# A nanobody against the protein component of ribonuclease P

The starting design was a 119-residue nanobody (VHH) set against the helices and strands of the ribonuclease P protein component from Eubacteriales. All structures and outcomes described here were computed, and none was tested by experiment.

Target sequence: MKFTTSLKKNHEFKRVYTRGKSVASSHVVLYCLKNGYNANRLGITVGSKVGNAVIRNRVRRRLKEIYRISEDMFSKGWDLVLVSRVRAGEADFKEIRSDFLQVAAKLGLVKQPGLKKEC

Starting binder sequence: QVQLVESGGGLVQPGGSLRLSCAASGSPFSFRLMGWYRQAPGEQRESVASMTEFDMTFYADSVKGRFTISRDNAKNTVALQMNSLKPEDTAVYYCHAVTTRGGRNYQYWGQGTQVTVSS

In silico complex, binder last:
């Protein structure tokens, strides 16, 4: 990852859940909270109902990869928590990625292309 | 109008157990986070335990292994099973809930229930 580190501490996750904005889709929920840094921090949560440890670890890896390949599109300065919903356990990678991009855009996290250059 | 109603507080001997319960009324919506805070005389209110709508839990270090949080999302209730109680657990315990409506976060607090751990 280029400008994103992990959220690791429980109180960091709780702060995002308490104070952050969120948008839900069929496969994922994305939470965001402004952090005041020139960087992002990402936490990934896969609920117990998604499946056993093998399934949950696979879903976690897929969510991390979906963010990693999309990182360049994101604005900096956000603490992010990405949550897998139950349906993501058996969903196609492309379906999960499509939902992720949709919720990120609705939250205003995707950089706007086409900034005019001045001479 | 959302109201949080706590029950289950009281006086108990060291090593005893109590179960706190909190029900939300007047809410047609779910809560993304429900949990418990406590405040002892002369101290700041502190988080004790919280649980997301996706079953992710947060515990204060001082209560890990002794307290267990649970939710019934269909009934909009949260409970705290408190085992191996210590005099240091004496406090007013407050129910806490968080929701998002119209893009804004709302926090709700109960009135509190006294827990006293004494010989």
């Amino acid at each position: 990852m280029k400008f994103t580190t992990s959220l690791k501490k429980n109180h960091e996750f709780k702060r995002v859940y308490t104070r952050g904005k969120s948008v839900a889709s069929s496969h994922v929920v994305l939470y965001c909270l402004k952090n005041g840094y020139n960087a992002n921090r990402l936490g990934i949560t896969v609920g117990s109902k998604v499946g056993n440890a093998v399934i949950r670890n696979r879903v976690r890896r897929r969510l991390k990869e979906i963010y990693r390949i999309s990182e360049d599109m994101f604005s900096k300065g956000w603490d992010l928590v990405l949550v897998s919903r139950v349906r993501a356990g058996e969903a196609d990678f492309k379906e999960i990625r499509s939902d992720f991009l949709q919720v990120a855009a609705k939250l205003g996290l995707v950089k706007q292309p086409g900034l005019k250059k001045e001479c | 109008q959302v109201q949080l109603v706590e029950s289950g507080g009281g006086l108990v001997q060291p090593g005893g157990s109590l179960r706190l319960s909190c029900a939300a009324s007047g809410s047609p919506f779910s809560f993304r986070l429900m949990g418990w805070y406590r405040q002892a005389p002369g101290e700041q209110r502190e988080s004790v335990a919280s649980m997301t709508e996706f079953d992710m839990t947060f515990y204060a270090d001082s209560v890990k292994g002794r307290f267990t949080i649970s939710r019934d999302n269909a009934k909009n209730t949260v409970a705290l099973q408190m085992n191996s109680l210590k005099p240091e657990d004496t406090a007013v315990y407050y129910c806490h809930a968080v929701t998002t409506r119209g893009g804004r976060n709302y926090q709700y607090w109960g009135q509190g229930t006294q827990v006293t751990v004494s010989s």

Residues are numbered sequentially along each chain, not by an antibody scheme.

The binder's CDR2 supplied a largely hydrophobic surface. Phe58 lay against the target's helical Asn10, Phe13, Lys14 and Tyr17, while Thr52 met target Tyr17, Phe54 covered target Val29 and Val83, and Met56 reached target Thr45. In CDR1, Arg32 hydrogen-bonded to the target backbone at Tyr17, Thr18 and Gly20, and Leu33 rested on target Thr18. Framework Ser47 bonded to target Lys14, and Asn105 of CDR3 to the backbone of target Arg19 and Gly20.

Each mutant was compared with its parent, the best design up to that point.

## Q107T

Q107T gave a predicted loss in affinity. Gln107 of CDR3 had only grazed target Thr18, yet the threonine mutant could not be placed reliably on the target. So light a contact does not explain the loss.

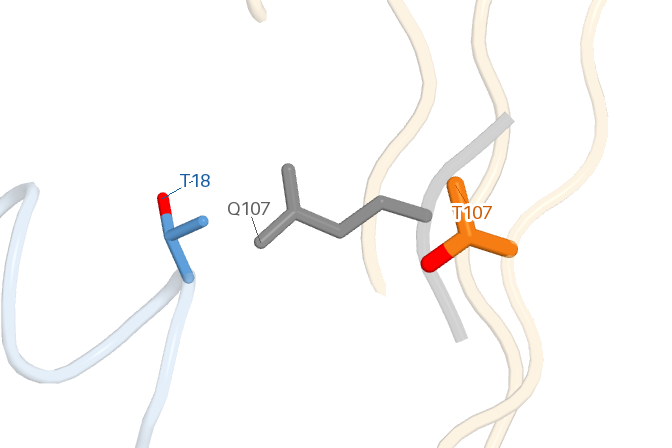
Q107T near target Thr18, with the old side chain in gray, the new one in orange and the target in blue. The close-ups each come from a single predicted structure, whose polar contacts are dashed; some don't hold up in repeat predictions, and the text doesn't count them.

## F58D

F58D was predicted to hinder binding severely. The binder's ring had fitted against target Asn10, Phe13, Lys14 and Tyr17, and with aspartate no dependable complex emerged. A small carboxylate probably could not replace that nonpolar surface, even with a lysine nearby.

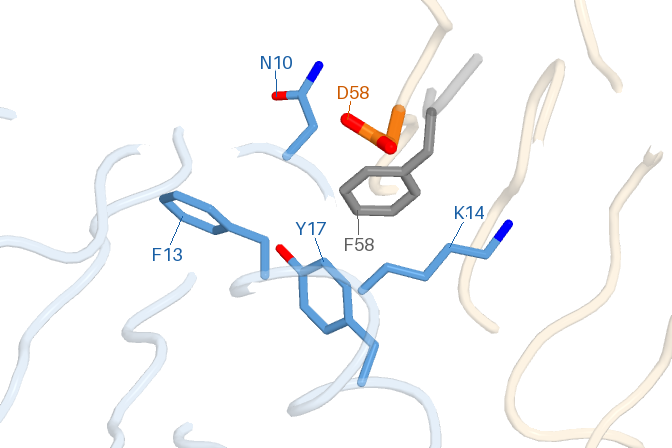
F58D with target Asn10, Phe13, Lys14 and Tyr17.

## R32K

Following R32K, computed affinity decreased. Binder Arg32 had bonded to the target backbone and leaned on target Tyr31, whereas the lysine mutant's position was uncertain. Lysine keeps the charge but lacks the flat guanidinium group, so charge alone seemed insufficient.

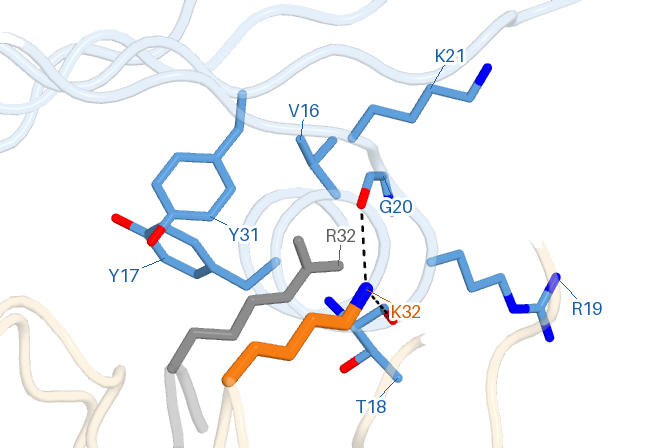
R32K with target Val16 through Lys21 and Tyr31.

## R32Y/F58L

The R32Y/F58L mutant was modelled as binding far more weakly than the parent, and had no well-defined orientation. It gave up both the arginine that bonded to the target backbone and the ring beside target Phe13 and Tyr17, so the loss could not be assigned to either edit.

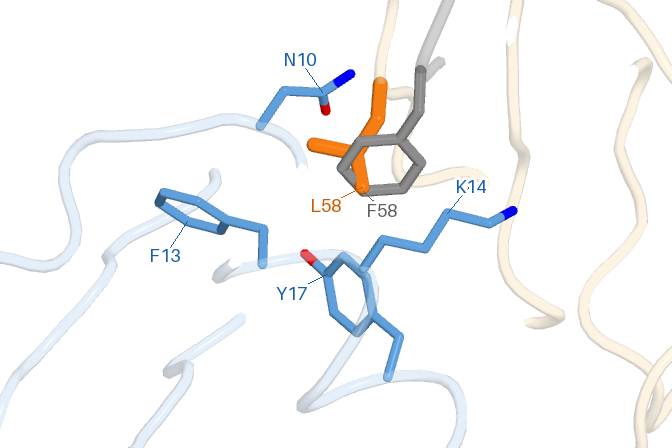
F58L with target Asn10, Phe13, Lys14 and Tyr17.

## R32N

R32N brought a predicted improvement over the parent and was carried forward. Binder Asn32 still touched target Tyr31, though arginine's backbone bonds were gone. Binder Thr100 now met target Lys21, and Asn105 moved a backbone bond from target Arg19 to Thr18 while settling against Arg19. The shorter side chain may have let CDR3 seat more closely, which a long lysine would not.

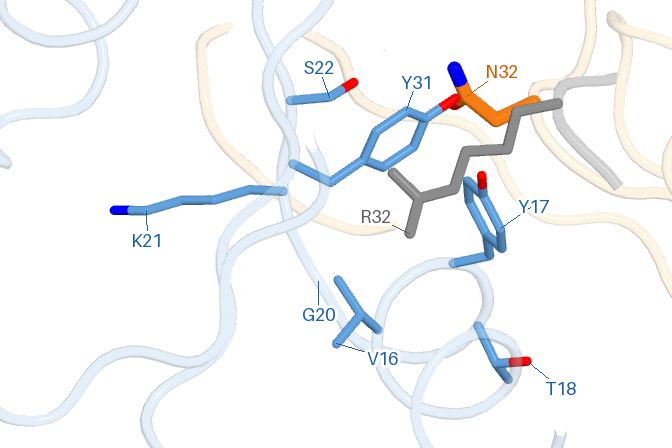
R32N with target residues including Tyr17, Thr18, Gly20, Ser22 and Tyr31.

## L33E/T100S

L33E/T100S produced a large loss in predicted affinity. Binder Leu33 had contacted target Tyr17 and Thr18; glutamate left Tyr17, hydrogen-bonded to Thr18 and formed a salt bridge with target Lys14. Binder Ser100 lost threonine's hold on target Lys21 and Ser22. The binder's Asn32 also parted from target Tyr31 and its Ser47 from Lys14, while Met56 replaced Phe54 at target Val83. The new polar bonds apparently did not repay these losses, though neither edit was tested alone.

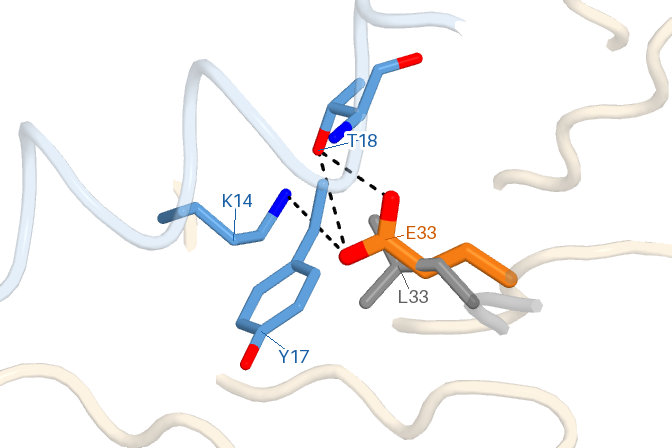
L33E with target Lys14, Tyr17 and Thr18.

## D55Y/T100H

D55Y/T100H helped binding in the prediction, and both edits were kept. Binder Tyr55 exchanged aspartate's salt bridge with target Lys49 for a glancing contact. His100 retained threonine's contacts with target Lys21 and Ser22, added Gly20 and Tyr31, and hydrogen-bonded to the backbone of Tyr17, Gly20 and Ser22 and to the Ser22 side chain. Binder Asn105 regained its bond to target Arg19, while Asn32 came off target Tyr31. Imidazole, a flat ring that can donate and accept hydrogen bonds, was the likelier source of the gain, but the edits were not separated.

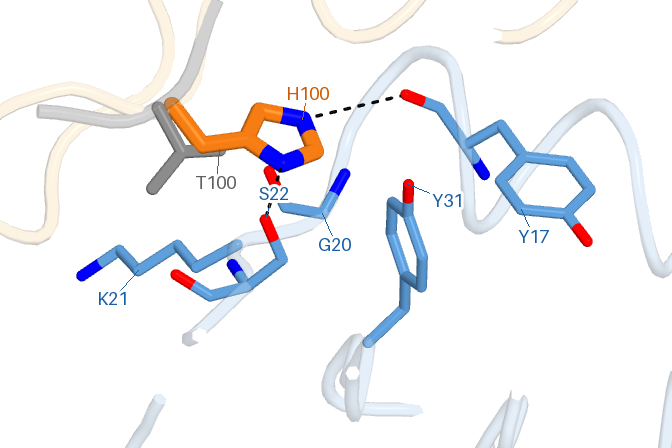
T100H with target Tyr17, Gly20, Lys21, Ser22 and Tyr31.

## N32L/F58L

After N32L/F58L, expected affinity fell sharply. Binder Leu32 could not keep the hydrogen bond that asparagine now made to target Ser22, and Leu58 stayed on the helix without reaching target Asn10. Binder Leu33, Tyr37 and Ser50 gathered around target Lys14, while Glu53, Phe54 and Met56 lost target Tyr31, Val83 and Tyr17, respectively. Either edit could have loosened CDR2.

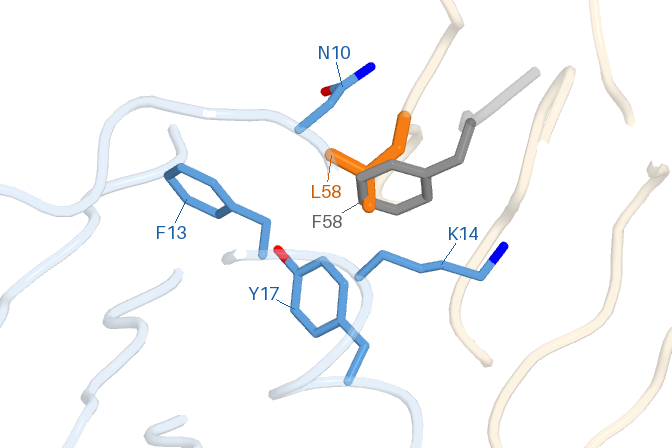
F58L beside target Asn10, Phe13, Lys14 and Tyr17.

## Y55F/H96N

Modelled binding of Y55F/H96N was weaker than the parent's. Binder Phe55 lay more fully against target Lys49 than tyrosine had, and Asn96 lost histidine's faint contact with target Thr18. These small changes offered no clear explanation.

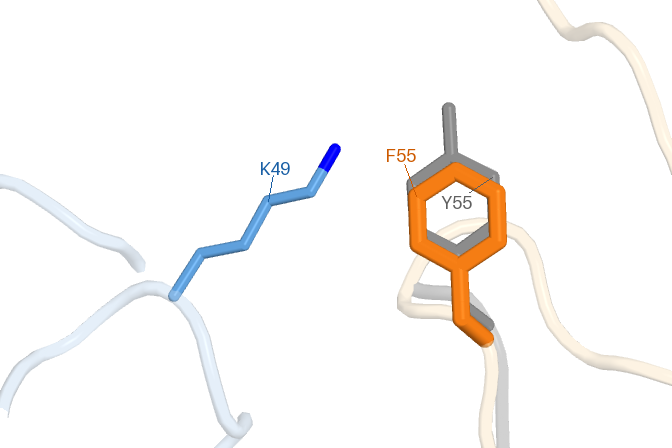
Y55F with target Lys49.

## F58V

F58V marked a steep predicted decline from the parent. Valine reached target Asn10 and Tyr17 but no longer Phe13 or Lys14. Binder Leu33 and Ser50 picked up Lys14, while Asn32, Glu53 and Phe54 lost target Ser22, Tyr31 and Val83, respectively. Hydrophobicity without the ring's reach appeared inadequate.

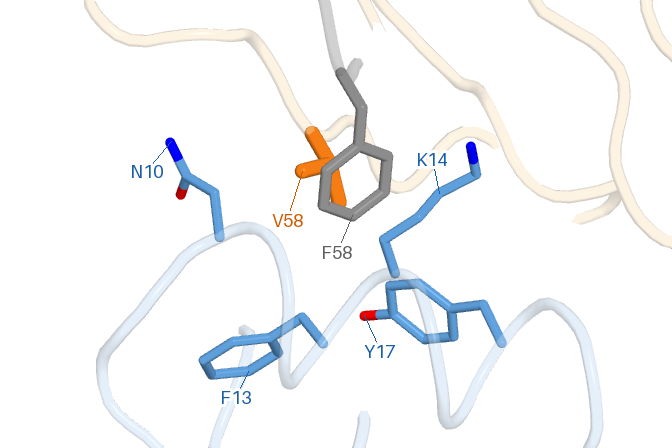
F58V with target Asn10, Phe13, Lys14 and Tyr17.

## F54Y

F54Y gave a loss in computed affinity. The parent's ring lay on target Val29, Val83 and Arg85. Tyrosine lost Val83, and binder Glu53 lost its bond to target Tyr31. The added hydroxyl may have been hard to accommodate beside the valines.

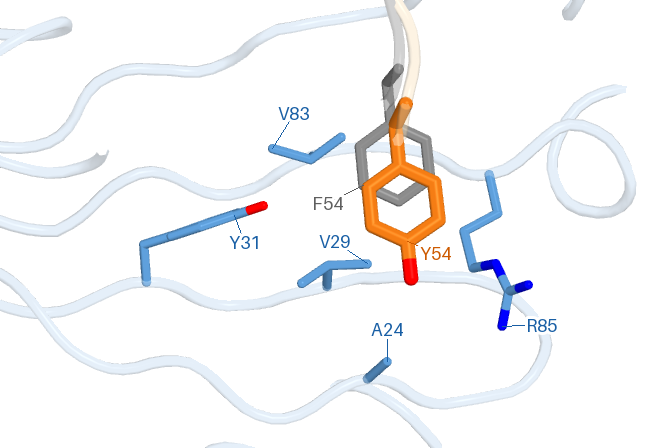
F54Y with target Ala24, Val29, Tyr31, Val83 and Arg85.

## T52V/F58D

T52V/F58D was predicted to hinder binding greatly. Both original binder residues had touched target Tyr17, and the mutant yielded no trustworthy arrangement. F58D had been very damaging alone in the starting design, so little could be inferred about Val52.

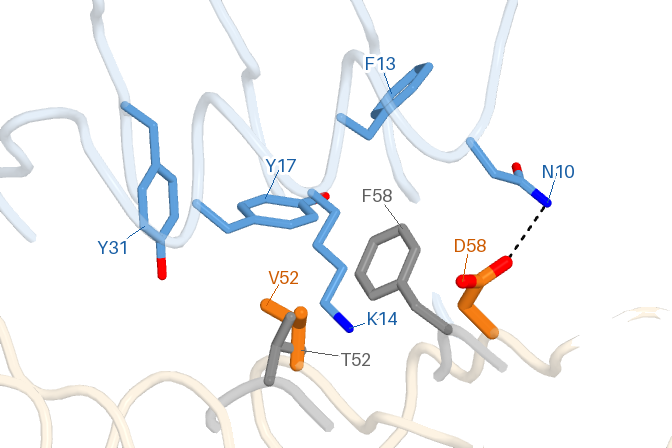
T52V/F58D with target Asn10, Phe13, Lys14, Tyr17 and Tyr31.

## T52I

With T52I, predicted affinity dropped steeply. Binder Thr52 had rested against target Tyr17, and isoleucine left the binding geometry unresolved. Extra bulk, loss of the hydroxyl or both may have been responsible.

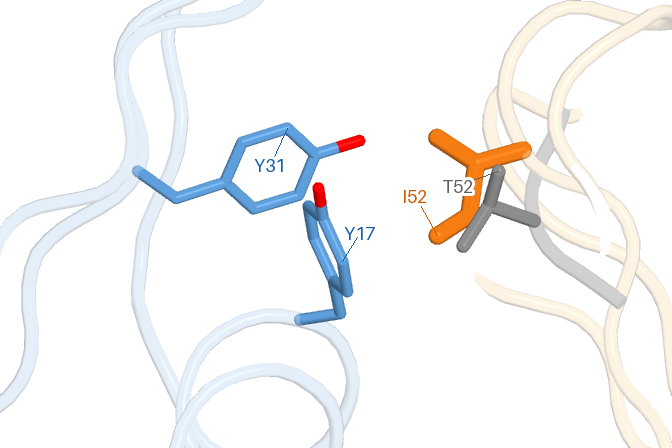
T52I with target Tyr17 and Tyr31.

## M56E

The M56E mutant was expected to bind more strongly than the parent, and replaced it. Methionine had contacted target Tyr17 and Thr45; glutamate left Thr45 but stayed against Tyr17 and hydrogen-bonded to it. Binder Asn32 and Phe54 both engaged target Tyr31 and Tyr55 closed on target Lys49, although Leu33 lost Tyr17. A carboxylate is a good partner for a tyrosine hydroxyl, which plausibly accounted for the gain.

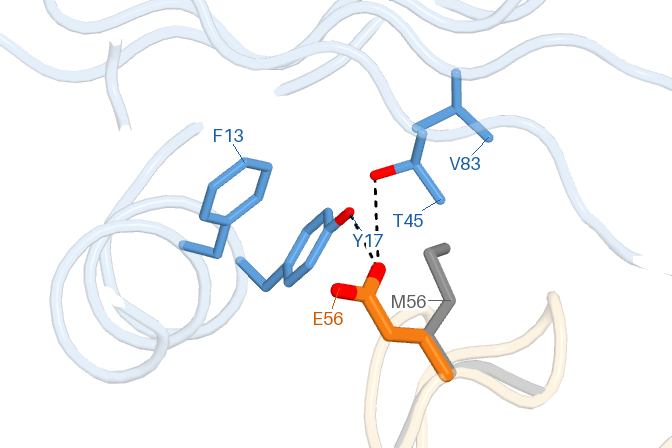
M56E with target Phe13, Tyr17, Thr45 and Val83.

## L33M

L33M showed no real departure from the parent in predicted affinity, and was not kept. The binder's methionine touched target Tyr17 where leucine had touched Thr18, seemingly an even trade.

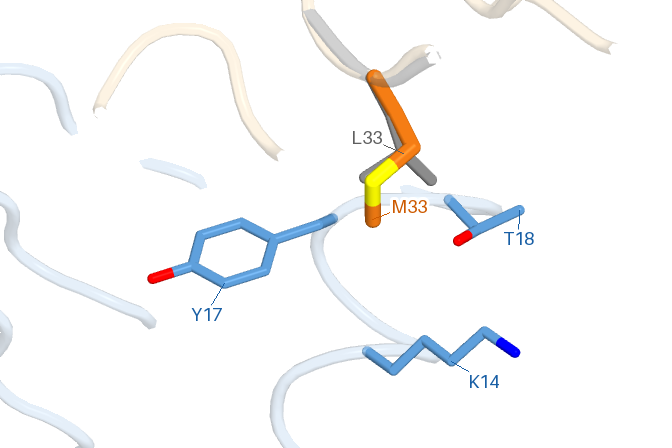
L33M with target Lys14, Tyr17 and Thr18.

## N105R

N105R caused a large loss in modelled affinity. Arginine remained against target Arg19 but lacked asparagine's bonds to the backbone of Thr18 and Gly20. Binder Val98 lost target Thr18, and His100 lost target Tyr31 and its bond to the Ser22 side chain. A long cation beside another arginine may have unsettled CDR3.

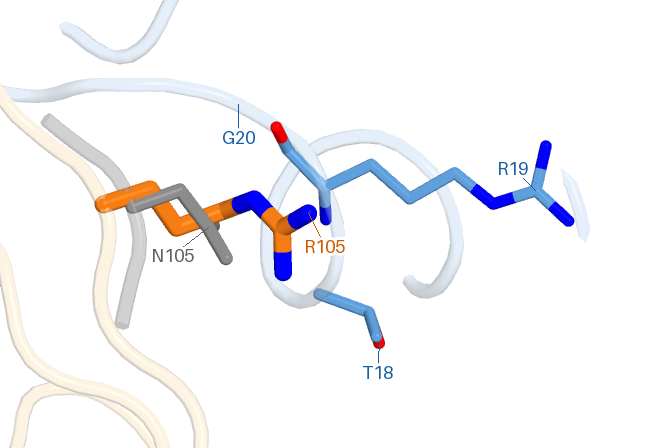
N105R with target Thr18, Arg19 and Gly20.

## N105E

N105E was computed to hinder binding severely. No credible complex was found, although glutamate might have paired with target Arg19. With both charges disfavored, what mattered was probably asparagine's short amide, which can donate hydrogen bonds to backbone carbonyls.

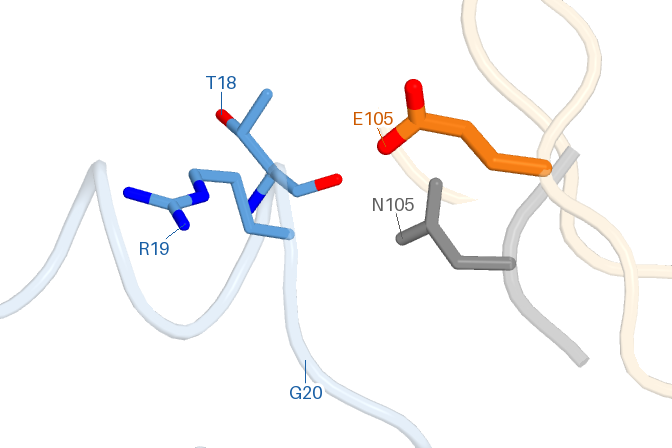
N105E with target Thr18, Arg19 and Gly20.

## H100D

Following H100D, predicted affinity decreased greatly. Of histidine's network, aspartate kept only a bond to the backbone of target Ser22. The binder shifted, its Asn32 losing target Ser22 and Tyr31 and its Phe54 losing Tyr31. Aspartate has neither a ring nor a side-chain donor, and this site probably used both.

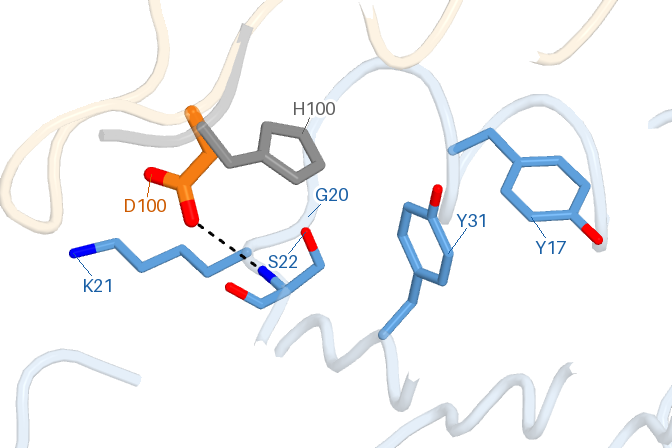
H100D with target Tyr17, Gly20, Lys21, Ser22 and Tyr31.

## F58W

Predicted binding of F58W was far weaker than the parent's. Tryptophan hydrogen-bonded to target Asn10 and still touched Lys14, but left Phe13 and Tyr17. The binder moved: its Tyr37 and Thr52 bonded to target Lys14 and Tyr31, respectively, while Asn32 and Ser47 lost their bonds. The larger ring apparently did not fit phenylalanine's seat.

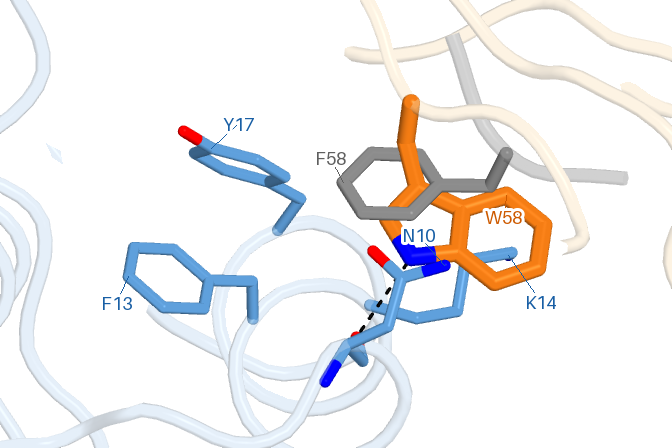
F58W with target Asn10, Phe13, Lys14 and Tyr17.

## R32N/D55Y/M56E/T100H

The best design carried R32N/D55Y/M56E/T100H. It was predicted to bind far better than the starting design, and its interface was modelled with confidence.

Final binder sequence: QVQLVESGGGLVQPGGSLRLSCAASGSPFSFNLMGWYRQAPGEQRESVASMTEFYETFYADSVKGRFTISRDNAKNTVALQMNSLKPEDTAVYYCHAVTHRGGRNYQYWGQGTQVTVSS

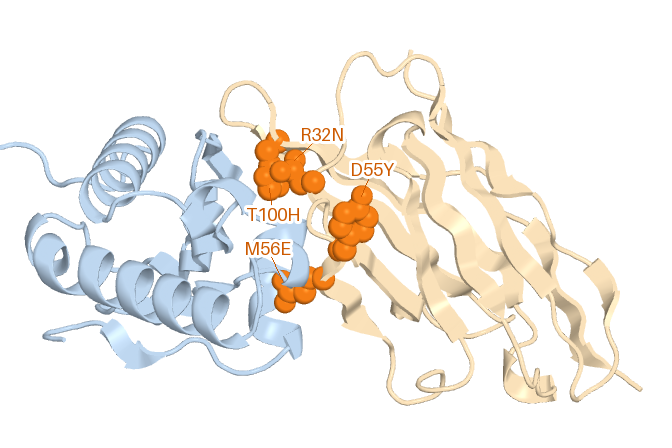
The final complex, with the target in pale blue, the binder in pale orange and the side chains changed from the start as orange spheres.

## What the target wanted

The predictions favored closely fitted CDR2 side chains: phenylalanine at binder position 58 against target Phe13 and Tyr17, phenylalanine at 54 over target Val29 and Val83, and threonine at 52 and glutamate at 56 beside target Tyr17.

Along the target's stretch from Tyr17 to Ser22, they favored compact hydrogen-bonding groups. Binder His100 and Asn105 engaged the backbone, and Asn32 bonded to target Ser22 and Tyr31. Binder position 33 accepted leucine or methionine, while Tyr55 was retained without its own contribution being established.

The predictions argued against smaller, larger or charged replacements for binder Phe58, tyrosine at 54, isoleucine at 52, lysine at 32, aspartate at 100, threonine at 107, and arginine or glutamate at 105. A new salt bridge or hydrogen bond was no assurance of better predicted binding when the surrounding fit was lost.